# Side-chain swaps in a minibinder against a bacterial PilT domain protein

Target, a bacterial PilT domain protein: MDLVCFDTQIIIWGVKRQATPGQEDNIDKAKYLINTCEENGIDIMVPSVVVAEILCALEPGLHNAFSELMHRRFIVPPFDTQAALHFAEMWRNKKQIKDESGISRAEMKADFMITATAIARGAKCIYSEDVGLKKFAQDYIDVRPLPSIERQMSIEDAL

Starting binder: QSISEKMEELAREIKRLLEERGGEMSEEQINILKWMLWLIKRSSTRSDEEKEEEYRIMMRIVEAIKEIIARQ

Modelled complex:
Amino acid sequence: MDLVCFDTQIIIWGVKRQATPGQEDNIDKAKYLINTCEENGIDIMVPSVVVAEILCALEPGLHNAFSELMHRRFIVPPFDTQAALHFAEMWRNKKQIKDESGISRAEMKADFMITATAIARGAKCIYSEDVGLKKFAQDYIDVRPLPSIERQMSIEDAL
Amino acid sequence: QSISEKMEELAREIKRLLEERGGEMSEEQINILKWMLWLIKRSSTRSDEEKEEEYRIMMRIVEAIKEIIARQ
Repeated sequence: MDLVCFDTQIIIWGVKRQATPGQEDNIDKAKYLINTCEENGIDIMVPSVVVAEILCALEPGLHNAFSELMHRRFIVPPFDTQAALHFAEMWRNKKQIKDESGISRAEMKADFMITATAIARGAKCIYSEDVGLKKFAQDYIDVRPLPSIERQMSIEDAL
Repeated sequence: QSISEKMEELAREIKRLLEERGGEMSEEQINILKWMLWLIKRSSTRSDEEKEEEYRIMMRIVEAIKEIIARQ
């Protein structure tokens, strides 16, 4: 059974109809990709740190029920010791990218935790449109942009 | 009442809530409701039992949002 990982922005697009100007197509791409994975028995993982980021924007009264719905639709792996080992290796090796990216240390750590969790769980790839995440993660795991809907339809036909 | 009928009623309630009280909601609350509408409308390989569990969770989310906006 294949496993793919989604970062926070892919979940936001695939769950919401909200996008910045110029990114509206990503809503449909993410929704279609979720459907394609479900129809083909491809498991989607959403690292626990991604769920945490989503919950931070929600009232506490929503936390339990929303988390339950997330766990019904996705695999939500913890940040465990195996992930921590991958995190430490990447953090040590990618100091220059951190210095050049201009993103906060906290944001970079979240991206590394997402990537490390995906590696530890044996995910085939991470779907992400985050340029910063791709720059460091691509040396360790396949990082894929959202496929166009036409490309997704072609892949389904080839199966 | 079948689970399909329960889900259709839930979808209608969510749509009405968004139309009538969307201005009282945060962007995140609106987005959760829209995601639930999408989940209800899509074909699913899930069993009726799995759909019943999702329905109960979705009802809890709707009621929580109503309670939150009522306190504002």

All structures and outcomes described here were computed, and none was measured experimentally.

## Variant 1: E28->M/E54->D/I68->H

Computationally, the binder carrying E28->M/E54->D/I68->H bound far less favorably than the starting design, which remained the lead. M28 kept the packing against target A57 and L58. The shorter D54 left target L69 and moved its salt bridge from R73 to R72, while H68 lost target L62. Reduced hydrophobic contact may have contributed.

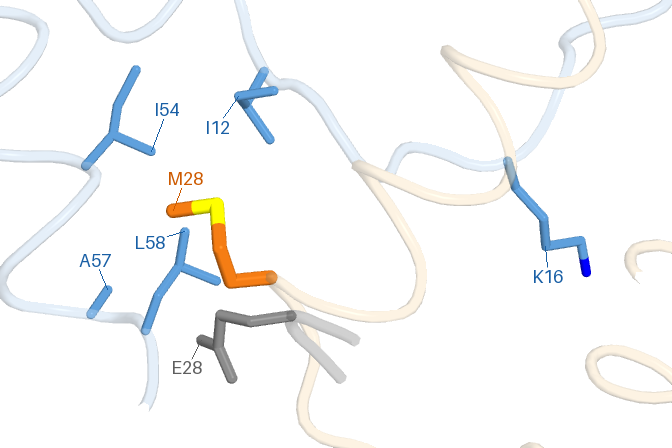
Binder swap E28->M near target K16, A57 and L58, with the old side chain gray, the new one orange and target residues blue. In every panel, a dashed line is a polar contact in that particular model; a bond that most other predictions lack is treated as absent in the text.

## Variant 2: N31->G/W38->D/I57->V

Predicted binding improved after N31->G/W38->D/I57->V, and this variant became the current lead. W38 had rested against target K31 and I34, whereas D38 formed salt bridges with R17 and K31, suggesting that an acid suited this basic patch. G31 gave up most contact with target K16, and V57 kept A65, E68 and L69 but lost R72. Binder W35 also gained target R73 and F74. No single swap could be credited.

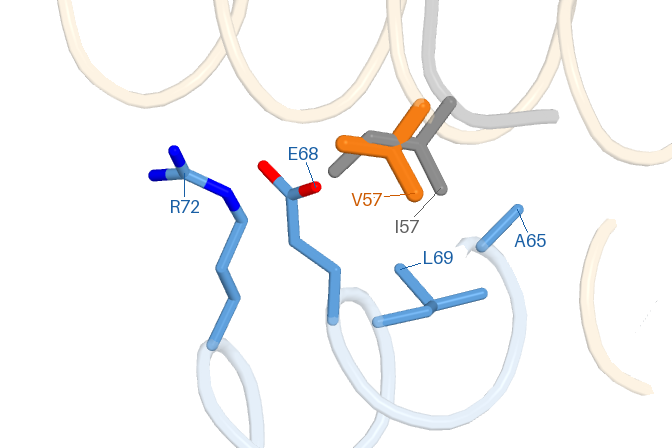
Binder swap I57->V beside target A65, E68, L69 and R72.

## Variant 3: E28->W/I32->W

With E28->W/I32->W included, the binder was predicted to underperform the current lead by a wide margin. W28 added target I54, and W32 traded L58 for L62. However, binder W35 lost target F66 and M70, and binder I65 lost L62. The two bulky rings probably disrupted their neighbors' packing.

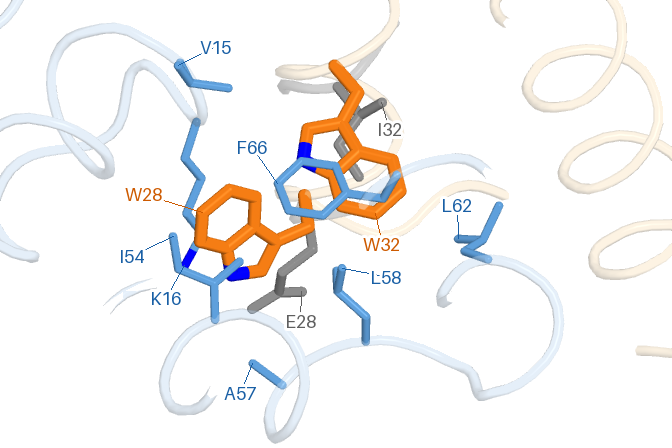
Binder swaps E28->W/I32->W near target K16, I54, L58, L62 and F66.

## Variant 4: W35->M/D38->W/L39->Q

When W35->M/D38->W/L39->Q was introduced, the computed verdict was severe impairment. Binder W35, on helix 2, had touched target V15, R17, F66, L69, M70, R73 and F74, but M35 held no lasting contact. Restoring W38 removed both salt bridges at that position, and Q39 lost target L69. A flexible methionine apparently could not replace the broad indole ring.

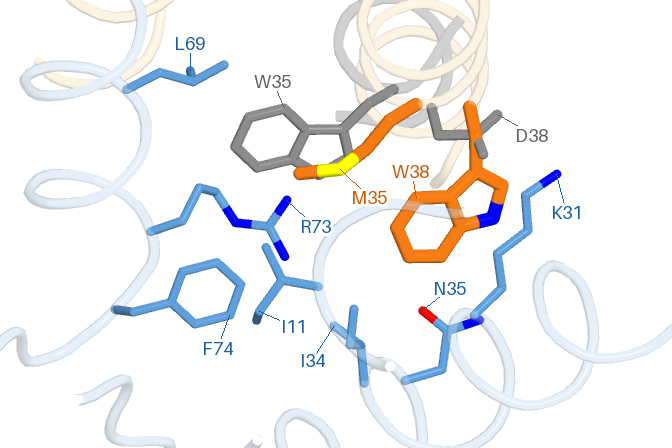
Binder swaps W35->M/D38->W near target K31, I34, N35, L69 and F74.

## Variant 5: W35->E/E53->Q

W35->E/E53->Q was worth a look because it greatly weakened predicted binding. E35 paired with target R17 and R73, but retained only V15 among the hydrophobic partners. Q53 still touched target R72, without a salt bridge, and binder E54 lost its bridge to R73. The new charge pairs seemed a poor exchange for aromatic packing.

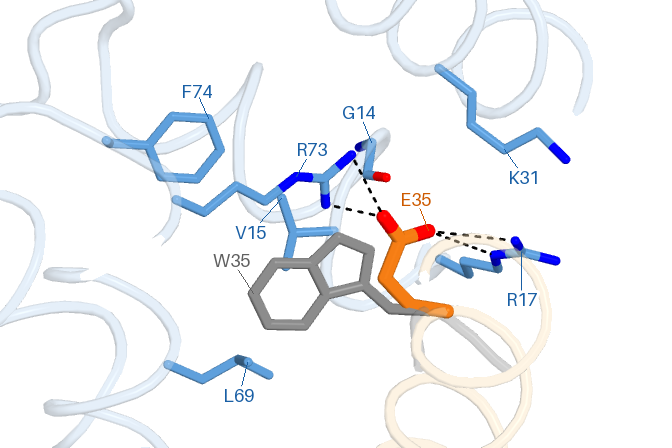
Binder swap W35->E among target V15, R17, L69, R73 and F74.

## Variant 6: W35->E/D38->Q/R42->S

The modelled effect of W35->E/D38->Q/R42->S on binding was a large reduction from the current lead. The swaps removed the tryptophan, the acid facing target R17 and K31, and the arginine that hydrogen-bonded to target N35. The binder could not be placed reliably, so its new contacts were unknown.

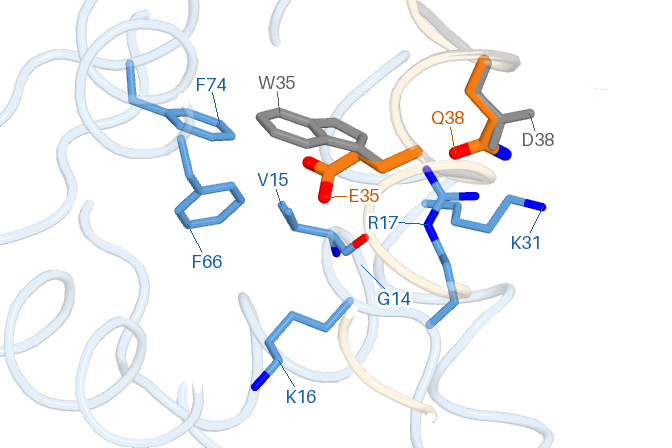
Binder swaps W35->E/D38->Q, laid onto the earlier design's pose, near target V15, R17, K31 and F66.

## Variant 7: Q29->S/R60->E/I68->M

Computationally, the binder carrying Q29->S/R60->E/I68->M bound comparably to the current lead, which was retained. S29 lost the hydrogen bond to target E59, but binder S26 gained one, perhaps compensating. E60 replaced a salt bridge to target E68 with a like-charge pairing. M68 preserved the packing against target E59 and L62.

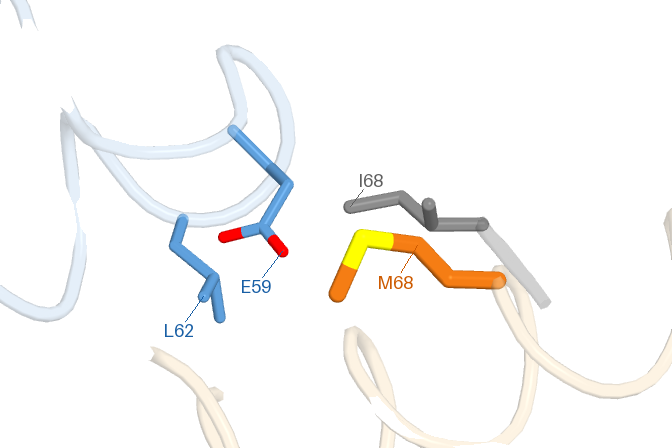
Binder swap I68->M beside target E59 and L62.

## Variant 8: E27->R/I32->Y/R60->L

Predicted binding deteriorated sharply after E27->R/I32->Y/R60->L. Position 27 stayed marginal, only brushing the target. Y32 kept target L58 and F66 and added V15 and K16, although binder E28 lost L58. L60 gave up the bridge to target E68, which binder R56 took over. These contacts did not readily explain so large a drop.

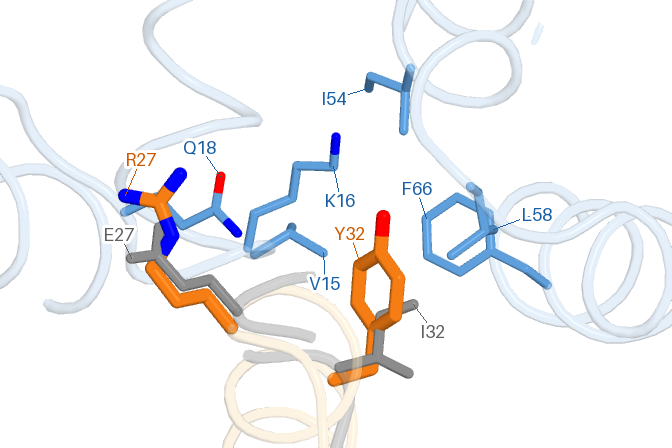
Binder swaps I32->Y/E27->R near target V15, K16, Q18, L58 and F66.

## Variant 9: Q29->N/E54->Q/R60->P

With Q29->N/E54->Q/R60->P included, the binder was expected to underperform the current lead. N29 maintained the hydrogen bond to target E59, but neutral Q54 lost the salt bridge to R73. P60 lost the bridge to target E68 and only grazed A65. Lacking a backbone NH, proline may also have strained helix 3.

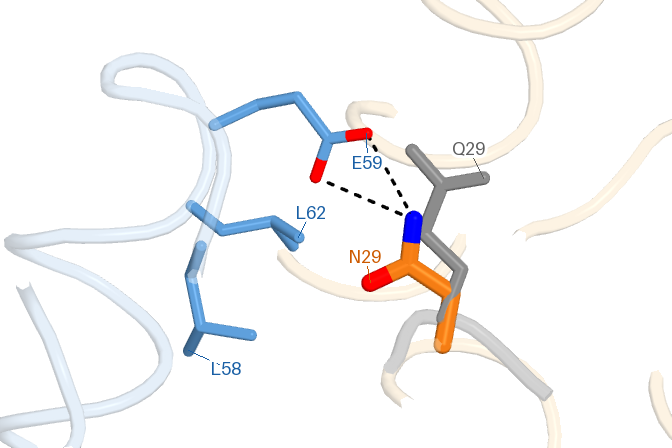
Binder swap Q29->N near target L58, E59 and L62.

## Variant 10: W35->V/M36->V/L39->E

When W35->V/M36->V/L39->E was introduced, the predicted verdict was heavy impairment. V35 reached only target V15. Binder M36 and L39 had both packed against target L69, and neither replacement did so, although E39 bridged to R73. Uncovering this hydrophobic patch probably cost more than the salt bridge returned.

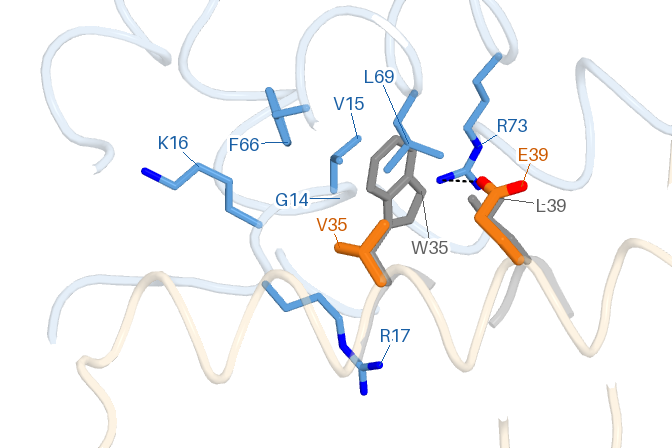
Binder swaps W35->V/L39->E near target V15, F66, L69 and R73.

## Variant 11: R42->H/E54->D

R42->H/E54->D was notable for leaving predicted binding about level, and the current lead stayed. H42 lost the hydrogen bond to target N35. D54 bridged to both target R72 and R73, while binder E53 lost its bridge to R72. Either acid seemed workable at position 54, making that swap a less likely culprit in variant 1.

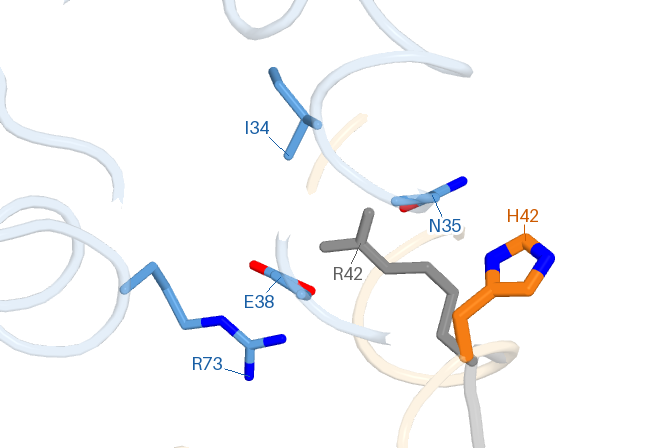
Binder swap R42->H near target I34, N35, E38 and R73.

## Variant 12: E28->N/R60->E

The computed effect of E28->N/R60->E on binding was an improvement, and this variant became the current lead. E28 had only packed against target K16 and L58. N28 kept L58 and hydrogen-bonded to target K16, Q18, E59 and the A57 backbone, as an amide can both donate and accept. Binder S26 also bonded to E59. E60 again faced the like charge of target E68, so the polar network was the likelier source of the gain, though neither swap was tested alone.

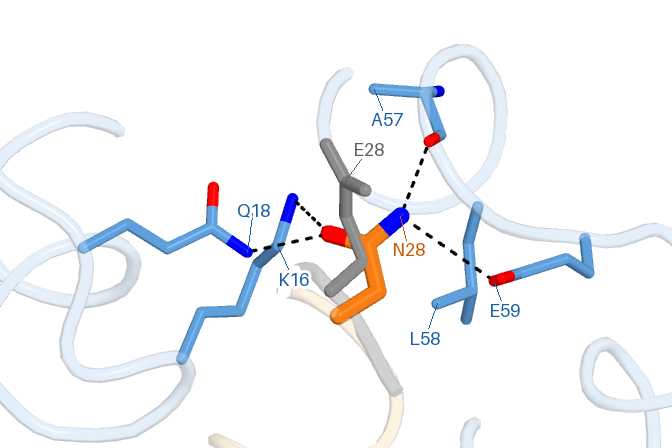
Binder swap E28->N among target K16, Q18, A57, L58 and E59.

## Variant 13: Q29->A/A64->R

Computationally, the binder carrying Q29->A/A64->R bound about as well as the current lead and did not replace it. A29 lost target E59, while the longer R64 reached target G61. Binder I32 and I65 lost target L58 and L62, respectively. As in variant 7, the hydrogen bond from binder Q29 appeared dispensable.

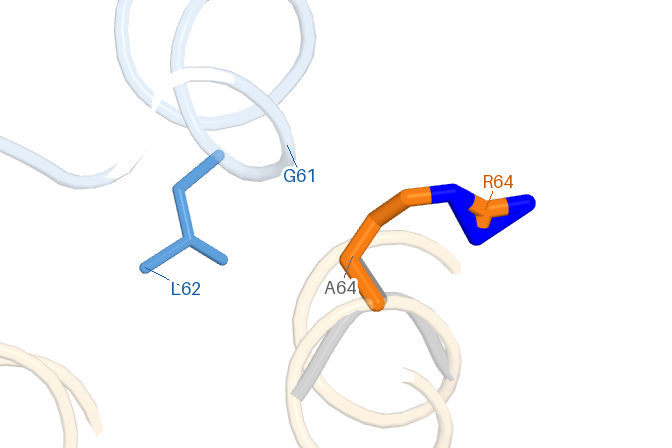
Binder swap A64->R beside target G61 and L62.

## Variant 14: W35->R/R42->H/I61->F

Modelled binding deteriorated greatly after W35->R/R42->H/I61->F, and the binder adopted a different pose. R35 left the tryptophan's site and touched target G61. H42 kept none of the arginine's links to target N35, E38 and E39, while F61 added E68 to its A65 and L69 contacts. Losing the aromatic anchor plausibly allowed the shift.

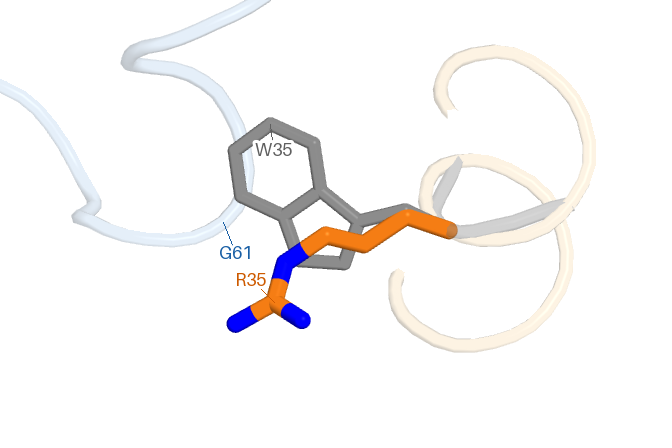
Binder swap W35->R near target G61, with the old binder laid onto the new pose.

## Variant 15: N28->L/K34->W/I68->L

With N28->L/K34->W/I68->L included, the binder was predicted to fall far behind the current lead. L28 packed against target A57 and L58, but its side chain could form no hydrogen bonds, and the S26 bond to target E59 also vanished. W34 leaned on target R17, which lost its bridge to binder D38. L68 retained target L62. The lost polar contacts offered the likeliest explanation.

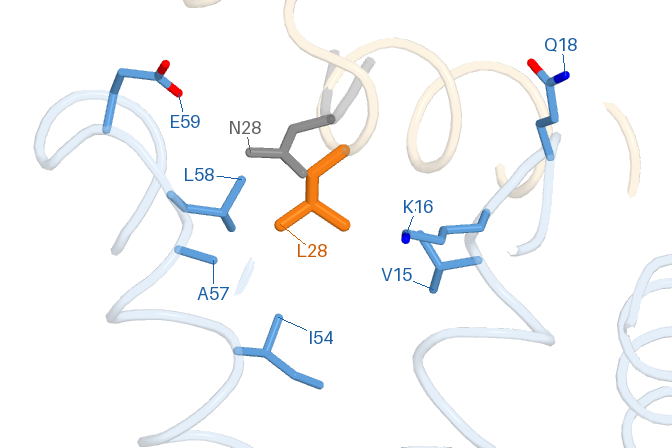
Binder swap N28->L among target K16, Q18, A57, L58 and E59.

## Variant 16: I32->P/E53->I/A64->K

When I32->P/E53->I/A64->K was introduced, the computed verdict was impairment. P32 kept target F66 but lost L58, and may have distorted helix 2, since binder S26 and N28 both lost their bonds to target E59. I53 touched target R72 without the former salt bridge, and K64 reached G61.

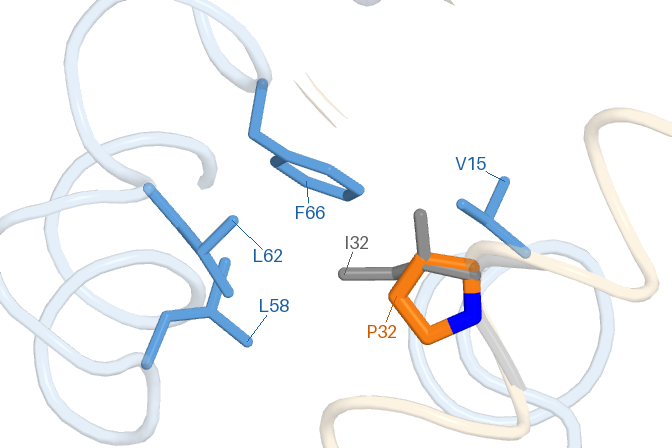
Binder swap I32->P near target V15, L58, L62 and F66.

## Variant 17: L39->D/I61->W

L39->D/I61->W merited attention because it strongly impaired predicted binding. D39 bridged to target R73 but abandoned L69. W61 added target F66, while binder W35 lost that same residue and binder I32 lost L58. The larger ring may have crowded the existing hydrophobic contacts.

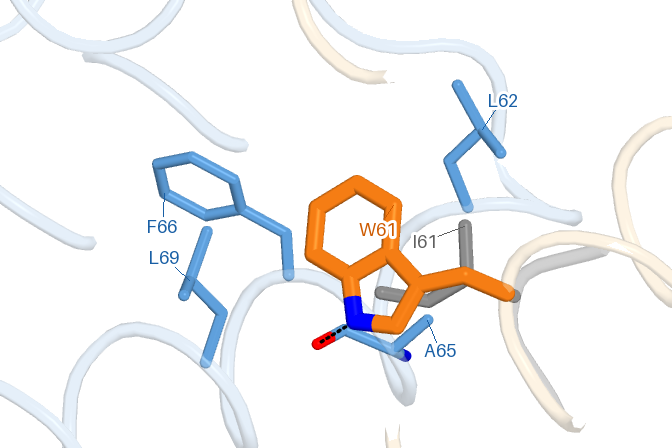
Binder swap I61->W among target L62, A65, F66 and L69.

## What the predictions favor for this target

Variant 12 was the best overall, carrying N31->G/W38->D/I57->V and E28->N/R60->E. It was predicted to bind far better than the starting design, with a confidently modelled interface.

Final binder: QSISEKMEELAREIKRLLEERGGEMSENQIGILKWMLDLIKRSSTRSDEEKEEEYRVMMEIVEAIKEIIARQ

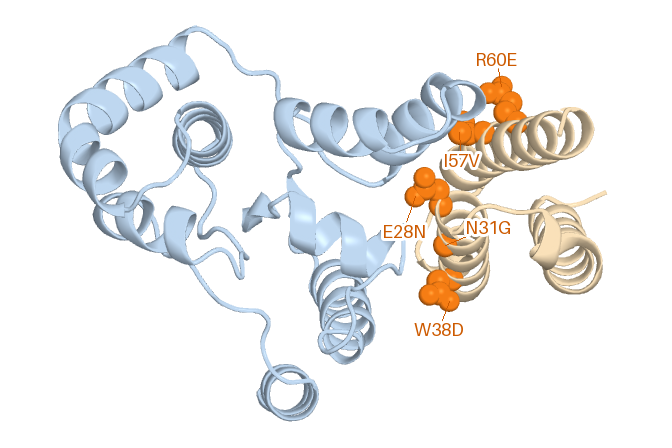
The final complex, with the target pale blue, the binder pale orange and side chains that differ from the start as orange spheres.

The predictions favored a hydrophobic center built around binder W35, covering target V15, F66, L69 and F74. Every variant that replaced it fared far worse, although each carried other swaps too. Around it, they favored medium-sized aliphatic side chains: binder I32 against target L58 and F66, and L39, V57 and I61 against target L69.

At the edges, they favored matched polar groups: a small amide at binder position 28 for target K16, Q18 and E59, an acid at 38 for R17, and acids at 53 and 54 for R72 and R73. Binder positions 29, 42, 60 and 64 appeared more tolerant.

The predictions argued against aromatics at binder positions 32 and 61, hydrophobic residues at 28, polar or acidic residues at 39, and prolines within the contacting helices. A new contact or salt bridge was generally a poor trade when it came at the expense of the central packing.